Designing a minibinder against a four helix bundle protein

The target is a four helix bundle protein from Bacteroidota, possibly one domain of a longer chain. Its sequence is: MELEKLNIYSISLDLAEEVYEKVMIWKHFDRDTIGKQLVRSADSIAANISEGFGRYHLNDSKKFYYYSRGSLFETKTWLTKANRRKLIGNDFYQEKINELEKLGKMLNAFITSMSKNMAKEPLEEYKINNQNTNNQNTNNQQPTTNNQQLRTKN

The starting binder has 70 residues and meets it with two helices: NEDEERIAELQSELSVVSKEYRAASKEEKEIKKKFGKDSPEAKKIIKKLKKIHDELISIMNQLAFLKAKQ

Co-folded model of the target and the binder:
């Protein structure tokens, strides 16, 4: 299968091009600030999909499809900011948000299909054990108190 | 309804190819351990994994399209 035949890749590539064309008409300050962020995040959707496609270990591929989903949400954020700053019209904004939502559904379905098939084995190992017992977590000898993240309210 | 039948077919195909992937992935680990990661044996199994991975992606591409219509 060729990368260009992957629907999530082709759709994200076209969407990012339309975003780039829109940003190119902005004044220099807006291109150099929000424009850079928007173009980078939109381009990253397809770039991460291509990274996942180029892998042959499913765990590596899946990681990049998650990164692509992260870039998709970031692109929604920058489009929202661009719209509020009147750098794009409401019709363009709604169209791109709707396209990103549809793309997000396809990307989620793609990731879910990977995850389900990775989780189907070990049916044979499960068969051997033959019981789903509620094992209470009795092997926890001492609660640890060392999970200190920065939790101070400064 | 035809889409639901096609989804079921694709899910069945995905299950079969996923088993092939897991077997080849296990074999890859064994081959790399025995012969080394740069060996001709390792290169051969990597080509097989890439082919199986491409088949998985093709099936998932069709599933994602059909499921997004629902």

The site combines the target's amino terminus (M1 to I8), a loop and its flanking helices (G52 to Y65), and a helical face running from K105 into the loop at K120. All structures and outcomes here are model predictions, and none comes from an experiment. Every edit is to the binder, and the starting design serves as the current lead until a candidate improves on it.

Binder S18 hydrogen bonds to target N117, and S58 grazes target M1. What does S18->V/S58->F do? Computed binding stays level, and neither edit is kept. V18 still rests on N117 but cannot make the bond, while F58 spreads over target M1, E2, K5, L6 and F53. The added packing may only offset the lost bond and the contacts that binder N61 gives up nearby.

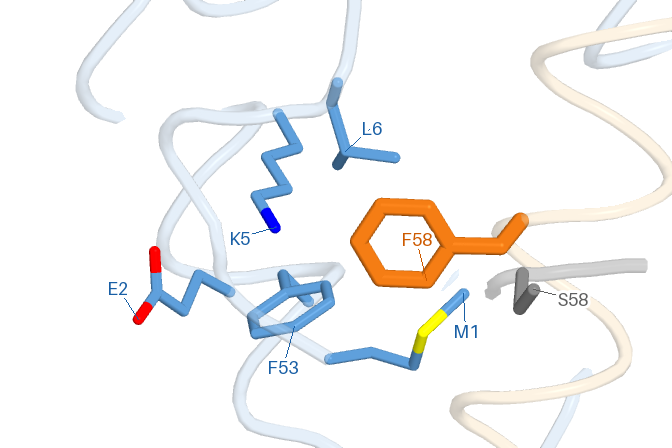
S58->F beside target M1, E2, K5, L6 and F53, with the old side chain gray, the new one orange and target residues blue. Here and below, any dashes link polar atoms that lie close in one sampled model; the description keeps to bonds found in a majority of the models.

What about D54->S, where the aspartate only brushes target M1? The edit is predicted to be helpful, and this candidate becomes the current lead. S54 hydrogen bonds to the backbone of M1. A short, neutral hydroxyl probably fits there better than a carboxylate, which is costly to strip of water.

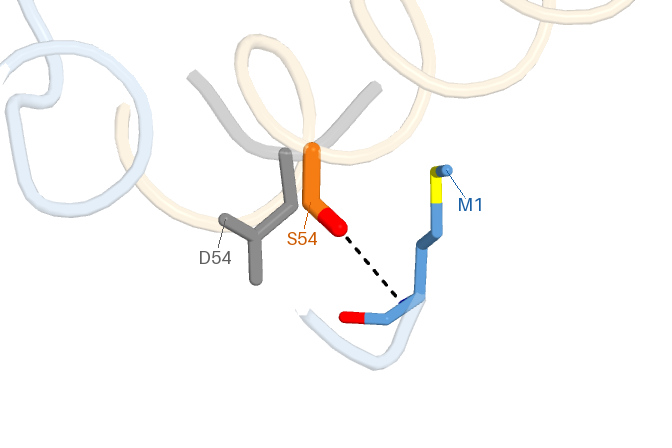
D54->S beside target M1.

Binder S58 now lies against target M1. How does S58->A fare? It is predicted to be harmless, with no gain to carry forward. Alanine keeps the M1 contact, so the hydroxyl seems dispensable.

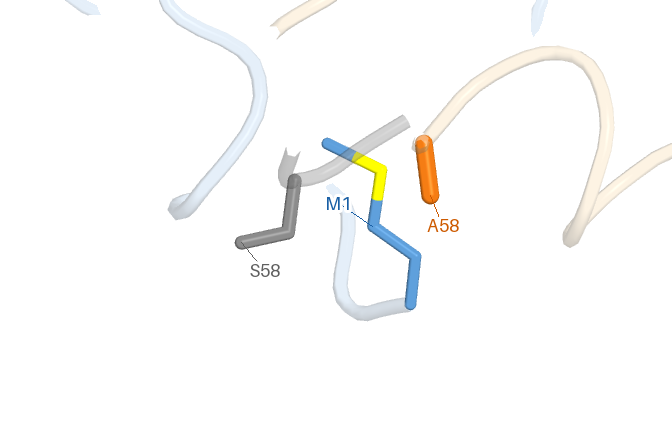
S58->A beside target M1.

With S58 on target M1 and M60 against target F110, S113 and M114, what follows from S58->D/M60->F? Computed binding hardly moves, and the current lead stands. Both new side chains keep the old partners, suggesting that the patch around F110 accepts a ring as well as a flexible chain.

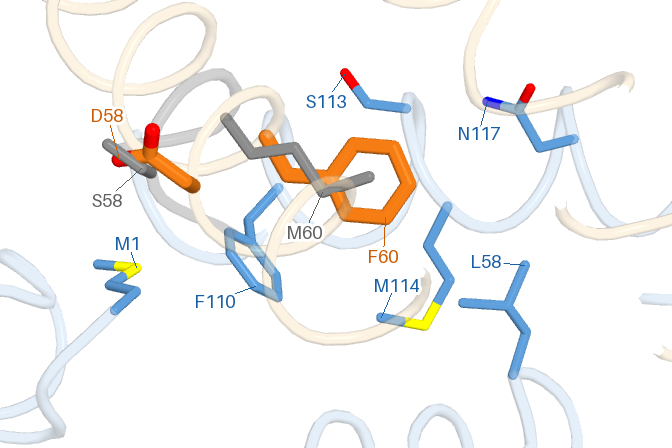
S58->D/M60->F among target M1, F110, S113 and M114.

Binder L49 rests on target Y56, and I57 on target F53 and F110. Does L49->Y/I57->L matter? The pair is predicted to be harmless and is not kept. Y49 adds a hydrogen bond to target H57 and L57 holds both aromatic partners, but binder H53 loses its bond to target S61. Gains and losses may cancel.

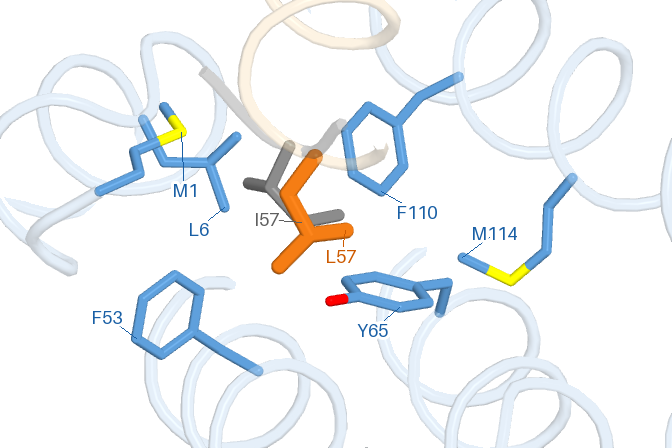
I57->L among target L6, F53, Y65 and F110.

M60 covers the target's F110 patch, while N61 touches target M1 and L6 and hydrogen bonds to N7 and the K5 and N7 backbone. What comes of M60->F/N61->F? Computed binding goes down, and the candidate is dropped. F61 trades those bonds for packing on target L6, I8, Y65 and F110, and binder S54 loses its bond too. Since F60 is tolerated in an earlier candidate, the missing amide is the likelier cause.

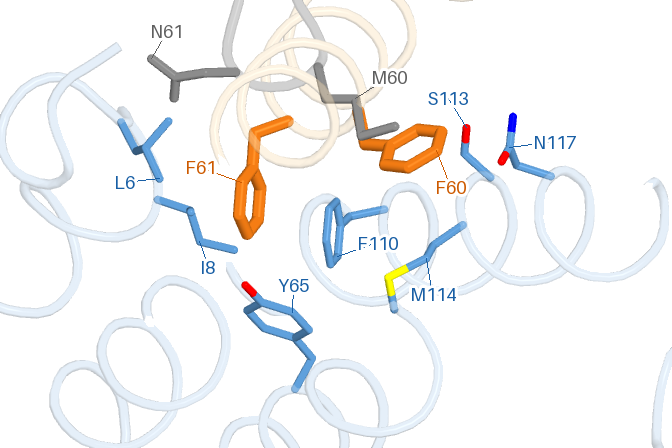
M60->F/N61->F among target L6, I8, Y65, F110 and M114.

S54 bonds to the target's M1 backbone, and F65 skims target N7 and M106. What is the effect of S54->M/F65->Q? It is predicted to be harmful, so the current lead stays. M54 leans on target F53 without the backbone bond, while Q65 hydrogen bonds to N7. Losing the serine is a plausible cause, though the glutamine may share the blame.

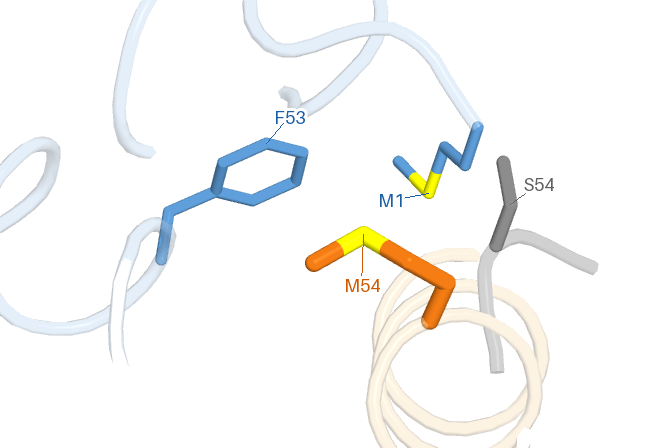
S54->M beside target M1 and F53.

Binder E28 lies against target H57 and hydrogen bonds to it. What happens with E28->Y? Computed binding goes down, and glutamate stays. The tyrosine still touches H57 but makes no bond, which suggests that the polar pairing matters more than contact alone.

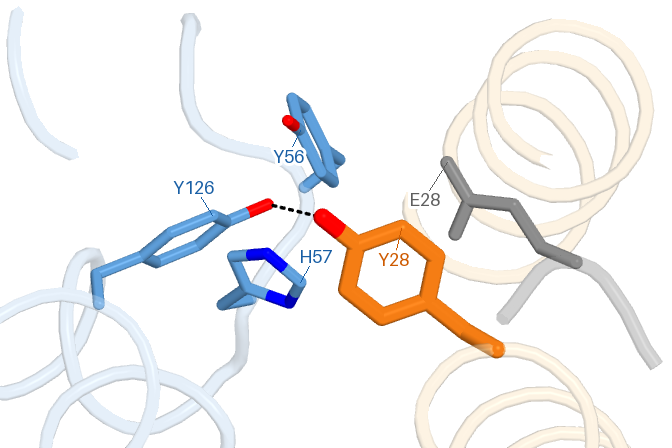
E28->Y near target Y56, H57 and Y126.

L56 sits on target L58, and A64 on target F110. How does L56->R/A64->P turn out? Computed binding goes down sharply, and both edits are discarded. The binder shifts, with R56 reaching target M118 and forming a salt bridge to E121, and P64 meeting target A109 and F110. Proline probably distorts the second helix, and arginine abandons a hydrophobic contact, but their shares cannot be separated.

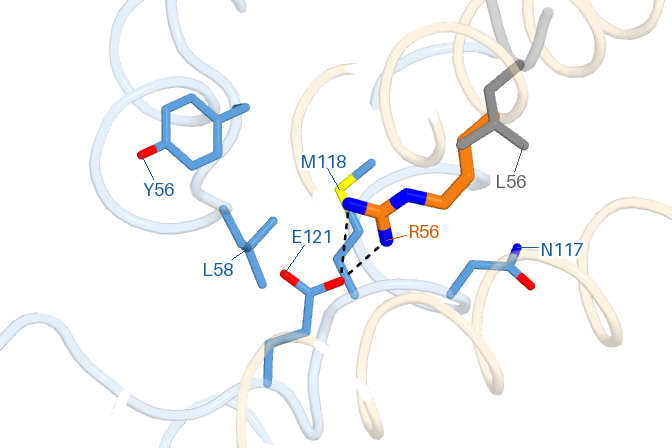
L56->R near target L58, M118 and E121.

R22 has only glancing contact with target N117, M118 and A119, while K50 lies along target Y56. What does R22->L/K50->E bring? Computed binding is about the same, leaving the current lead in place. L22 meets target K120 and E121, and E50 stays on Y56. The charge at position 50 therefore seems to matter little.

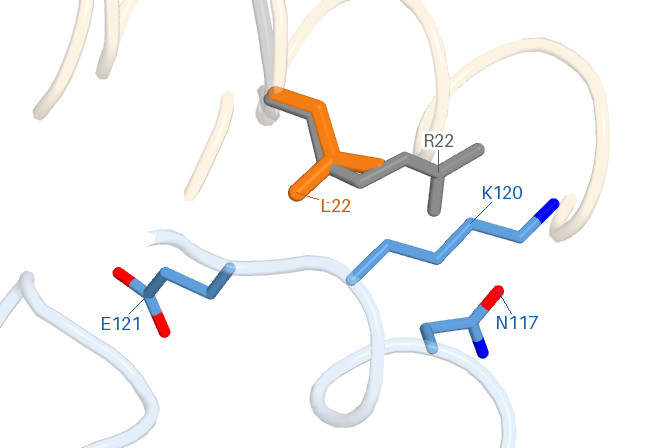
R22->L near target N117, K120 and E121, with the old binder laid onto the new pose.

Binder H53 touches target R55, Y56 and L58, with hydrogen bonds to S61 and the R55 backbone, and M60 occupies the target's F110 patch. What of H53->Y/M60->F? Computed binding goes up, making this the current lead. In a shifted pose, Y53 bonds to the backbone of target G52 as well as R55, while F60 keeps the methionine's partners. The tyrosine's longer reach may explain the gain, though it is not tested alone.

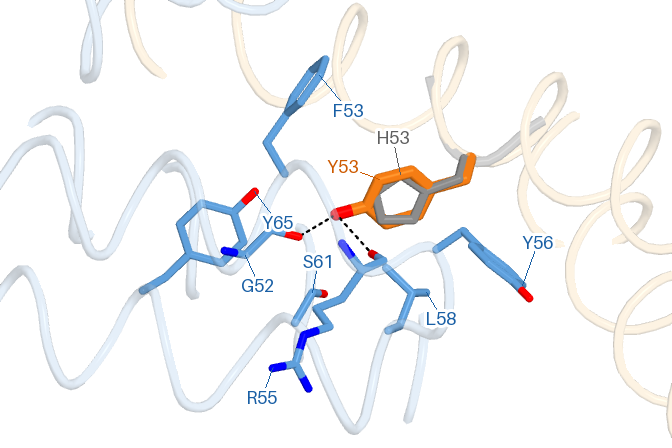
H53->Y among target G52, R55, Y56, L58 and S61.

Binder I46 leans on target Y56. Does I46->V change anything? The edit is predicted to be harmless and is not adopted. Valine still reaches the ring, so isoleucine's extra carbon appears unnecessary.

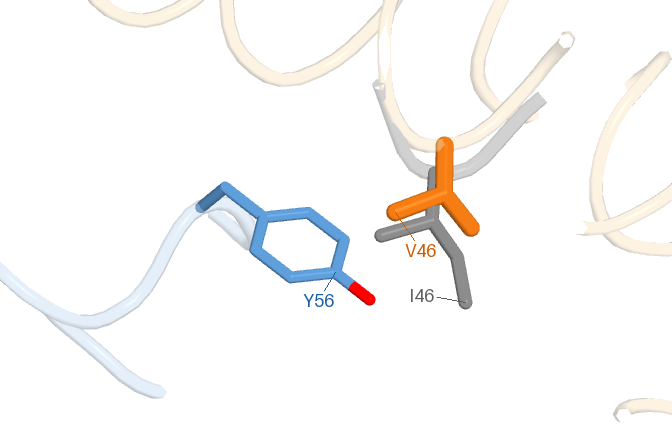
I46->V beside target Y56.

E28 bonds to target H57, and N61 to target K5 and N7. Where does E28->S/N61->S take the design? The pair is predicted to be very harmful and is dropped. S28 has no lasting contact, and the serine at 61 retains only the N7 backbone bond among its old bonds. The binder shifts, and its S54 loses the bond to target M1. Serine is probably too short to stand in at these widely separated anchors.

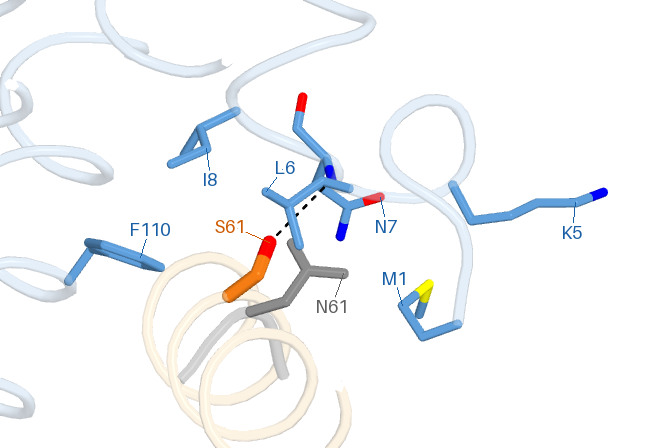
N61->S among target K5, L6, N7 and F110.

L14 has no consistent partner in the current lead, and F60 lies on target F110, S113 and M114. What results from L14->V/F60->Y? Computed binding holds steady, and neither edit is kept. Although the pose moves, Y60 keeps the same partners and V14 just grazes target N117. The patch apparently tolerates a hydroxyl.

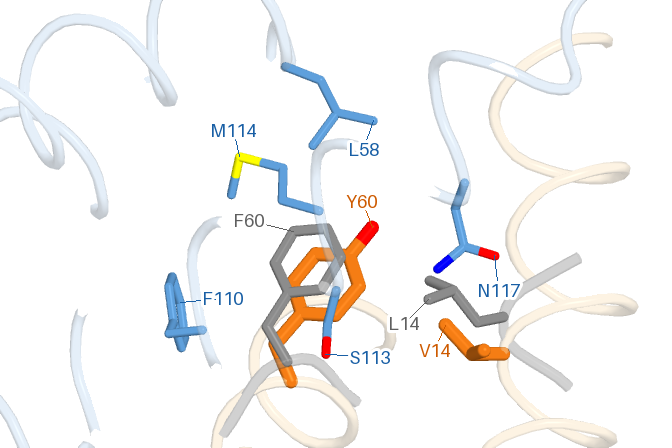
L14->V/F60->Y near target L58, F110, S113, M114 and N117.

S25 makes no regular contact, and F65 only skims target N7 and M106. How does S25->V/F65->V fare? It is predicted to be helpful, and both edits enter the current lead. V65 settles against N7 and M106, V25 brushes target H57, and the binder shifts so that its F60 also reaches target L58 and N117. A smaller residue at 65 may seat the helix better, but either edit could be responsible.

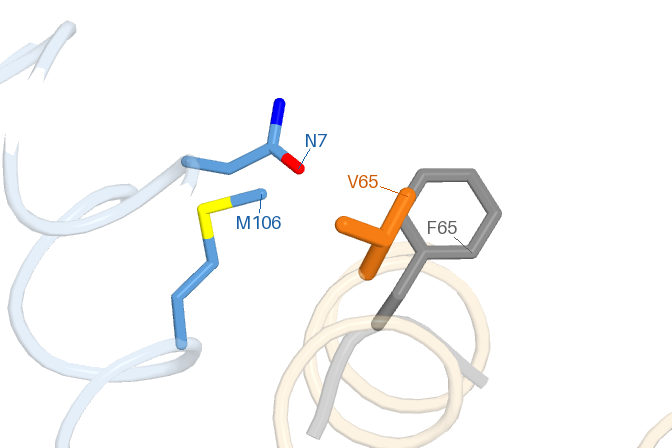
F65->V beside target N7 and M106.

S58 still rests on target M1. What does S58->D do by itself? Computed binding is essentially unchanged, so serine stays. Aspartate keeps the contact, in line with the tolerance this position shows for other side chains.

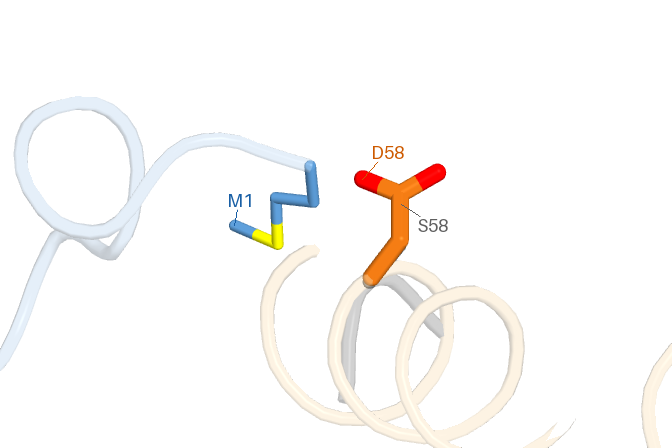
S58->D beside target M1.

Binder N1 has no stable partner, and I46 touches target Y56. What follows from N1->D/I46->V? The pair is predicted to be harmless and is not carried forward. D1 finds no partner either and V46 stays on Y56, so the interface seems little altered.

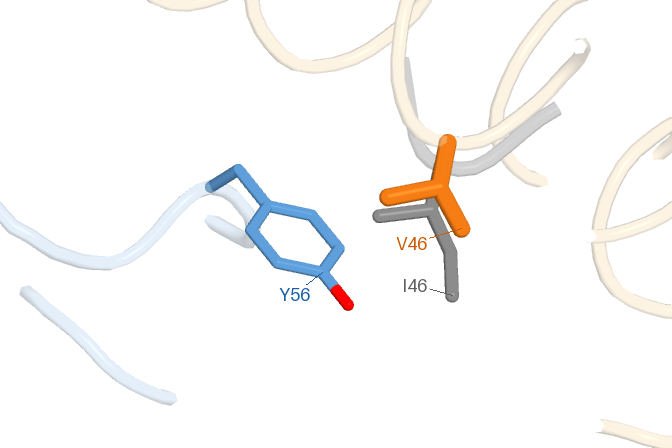
I46->V beside target Y56.

And what of S15->E, at a position in the first helix with no lasting target contact? Computed binding stays where it is, as does the current lead. The glutamate forms no steady contact either, which probably explains the lack of effect.

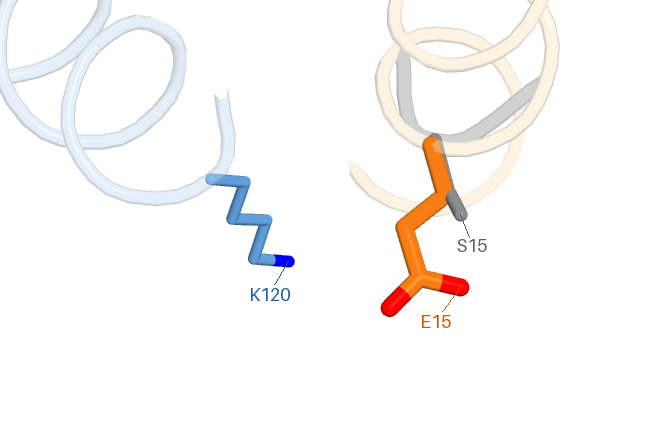
S15->E near target K120.

The best design overall carries S25->V/H53->Y/D54->S/M60->F/F65->V. Its computed binding is far above that of the start, and its interface is predicted with confidence. Its sequence is: NEDEERIAELQSELSVVSKEYRAAVKEEKEIKKKFGKDSPEAKKIIKKLKKIYSELISIFNQLAVLKAKQ

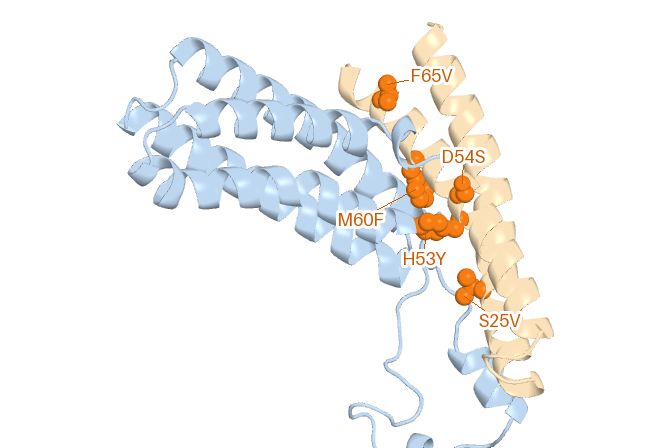
The final complex, with the target pale blue, the binder pale orange and the side chains that differ from the start as orange spheres.

The predictions favor a binder with a hydrophobic center held between well-placed hydrogen bonds. The polar anchors are glutamate at 28 for target H57, serine at 54 for the target's M1 backbone, and asparagine at 61 for target N7. Tyrosine at 53 suits the stretch from target G52 to S61, where it both packs and bonds. Nonpolar side chains at 56, 57 and 60 cover target L58, F53, F110 and M114, while small ones at 64, 65 and 68 lie against target M106. The favored valines at 25 and 65 are supported only as a pair.

Positions 15, 46 and 58 tolerate the edits tried, and extra contacts do not by themselves raise computed binding. The predictions argue against replacing the polar anchors with bulky groups that lose their bonds, shortening 28 and 61 together, and combining a charge at 56 with a proline in the second helix.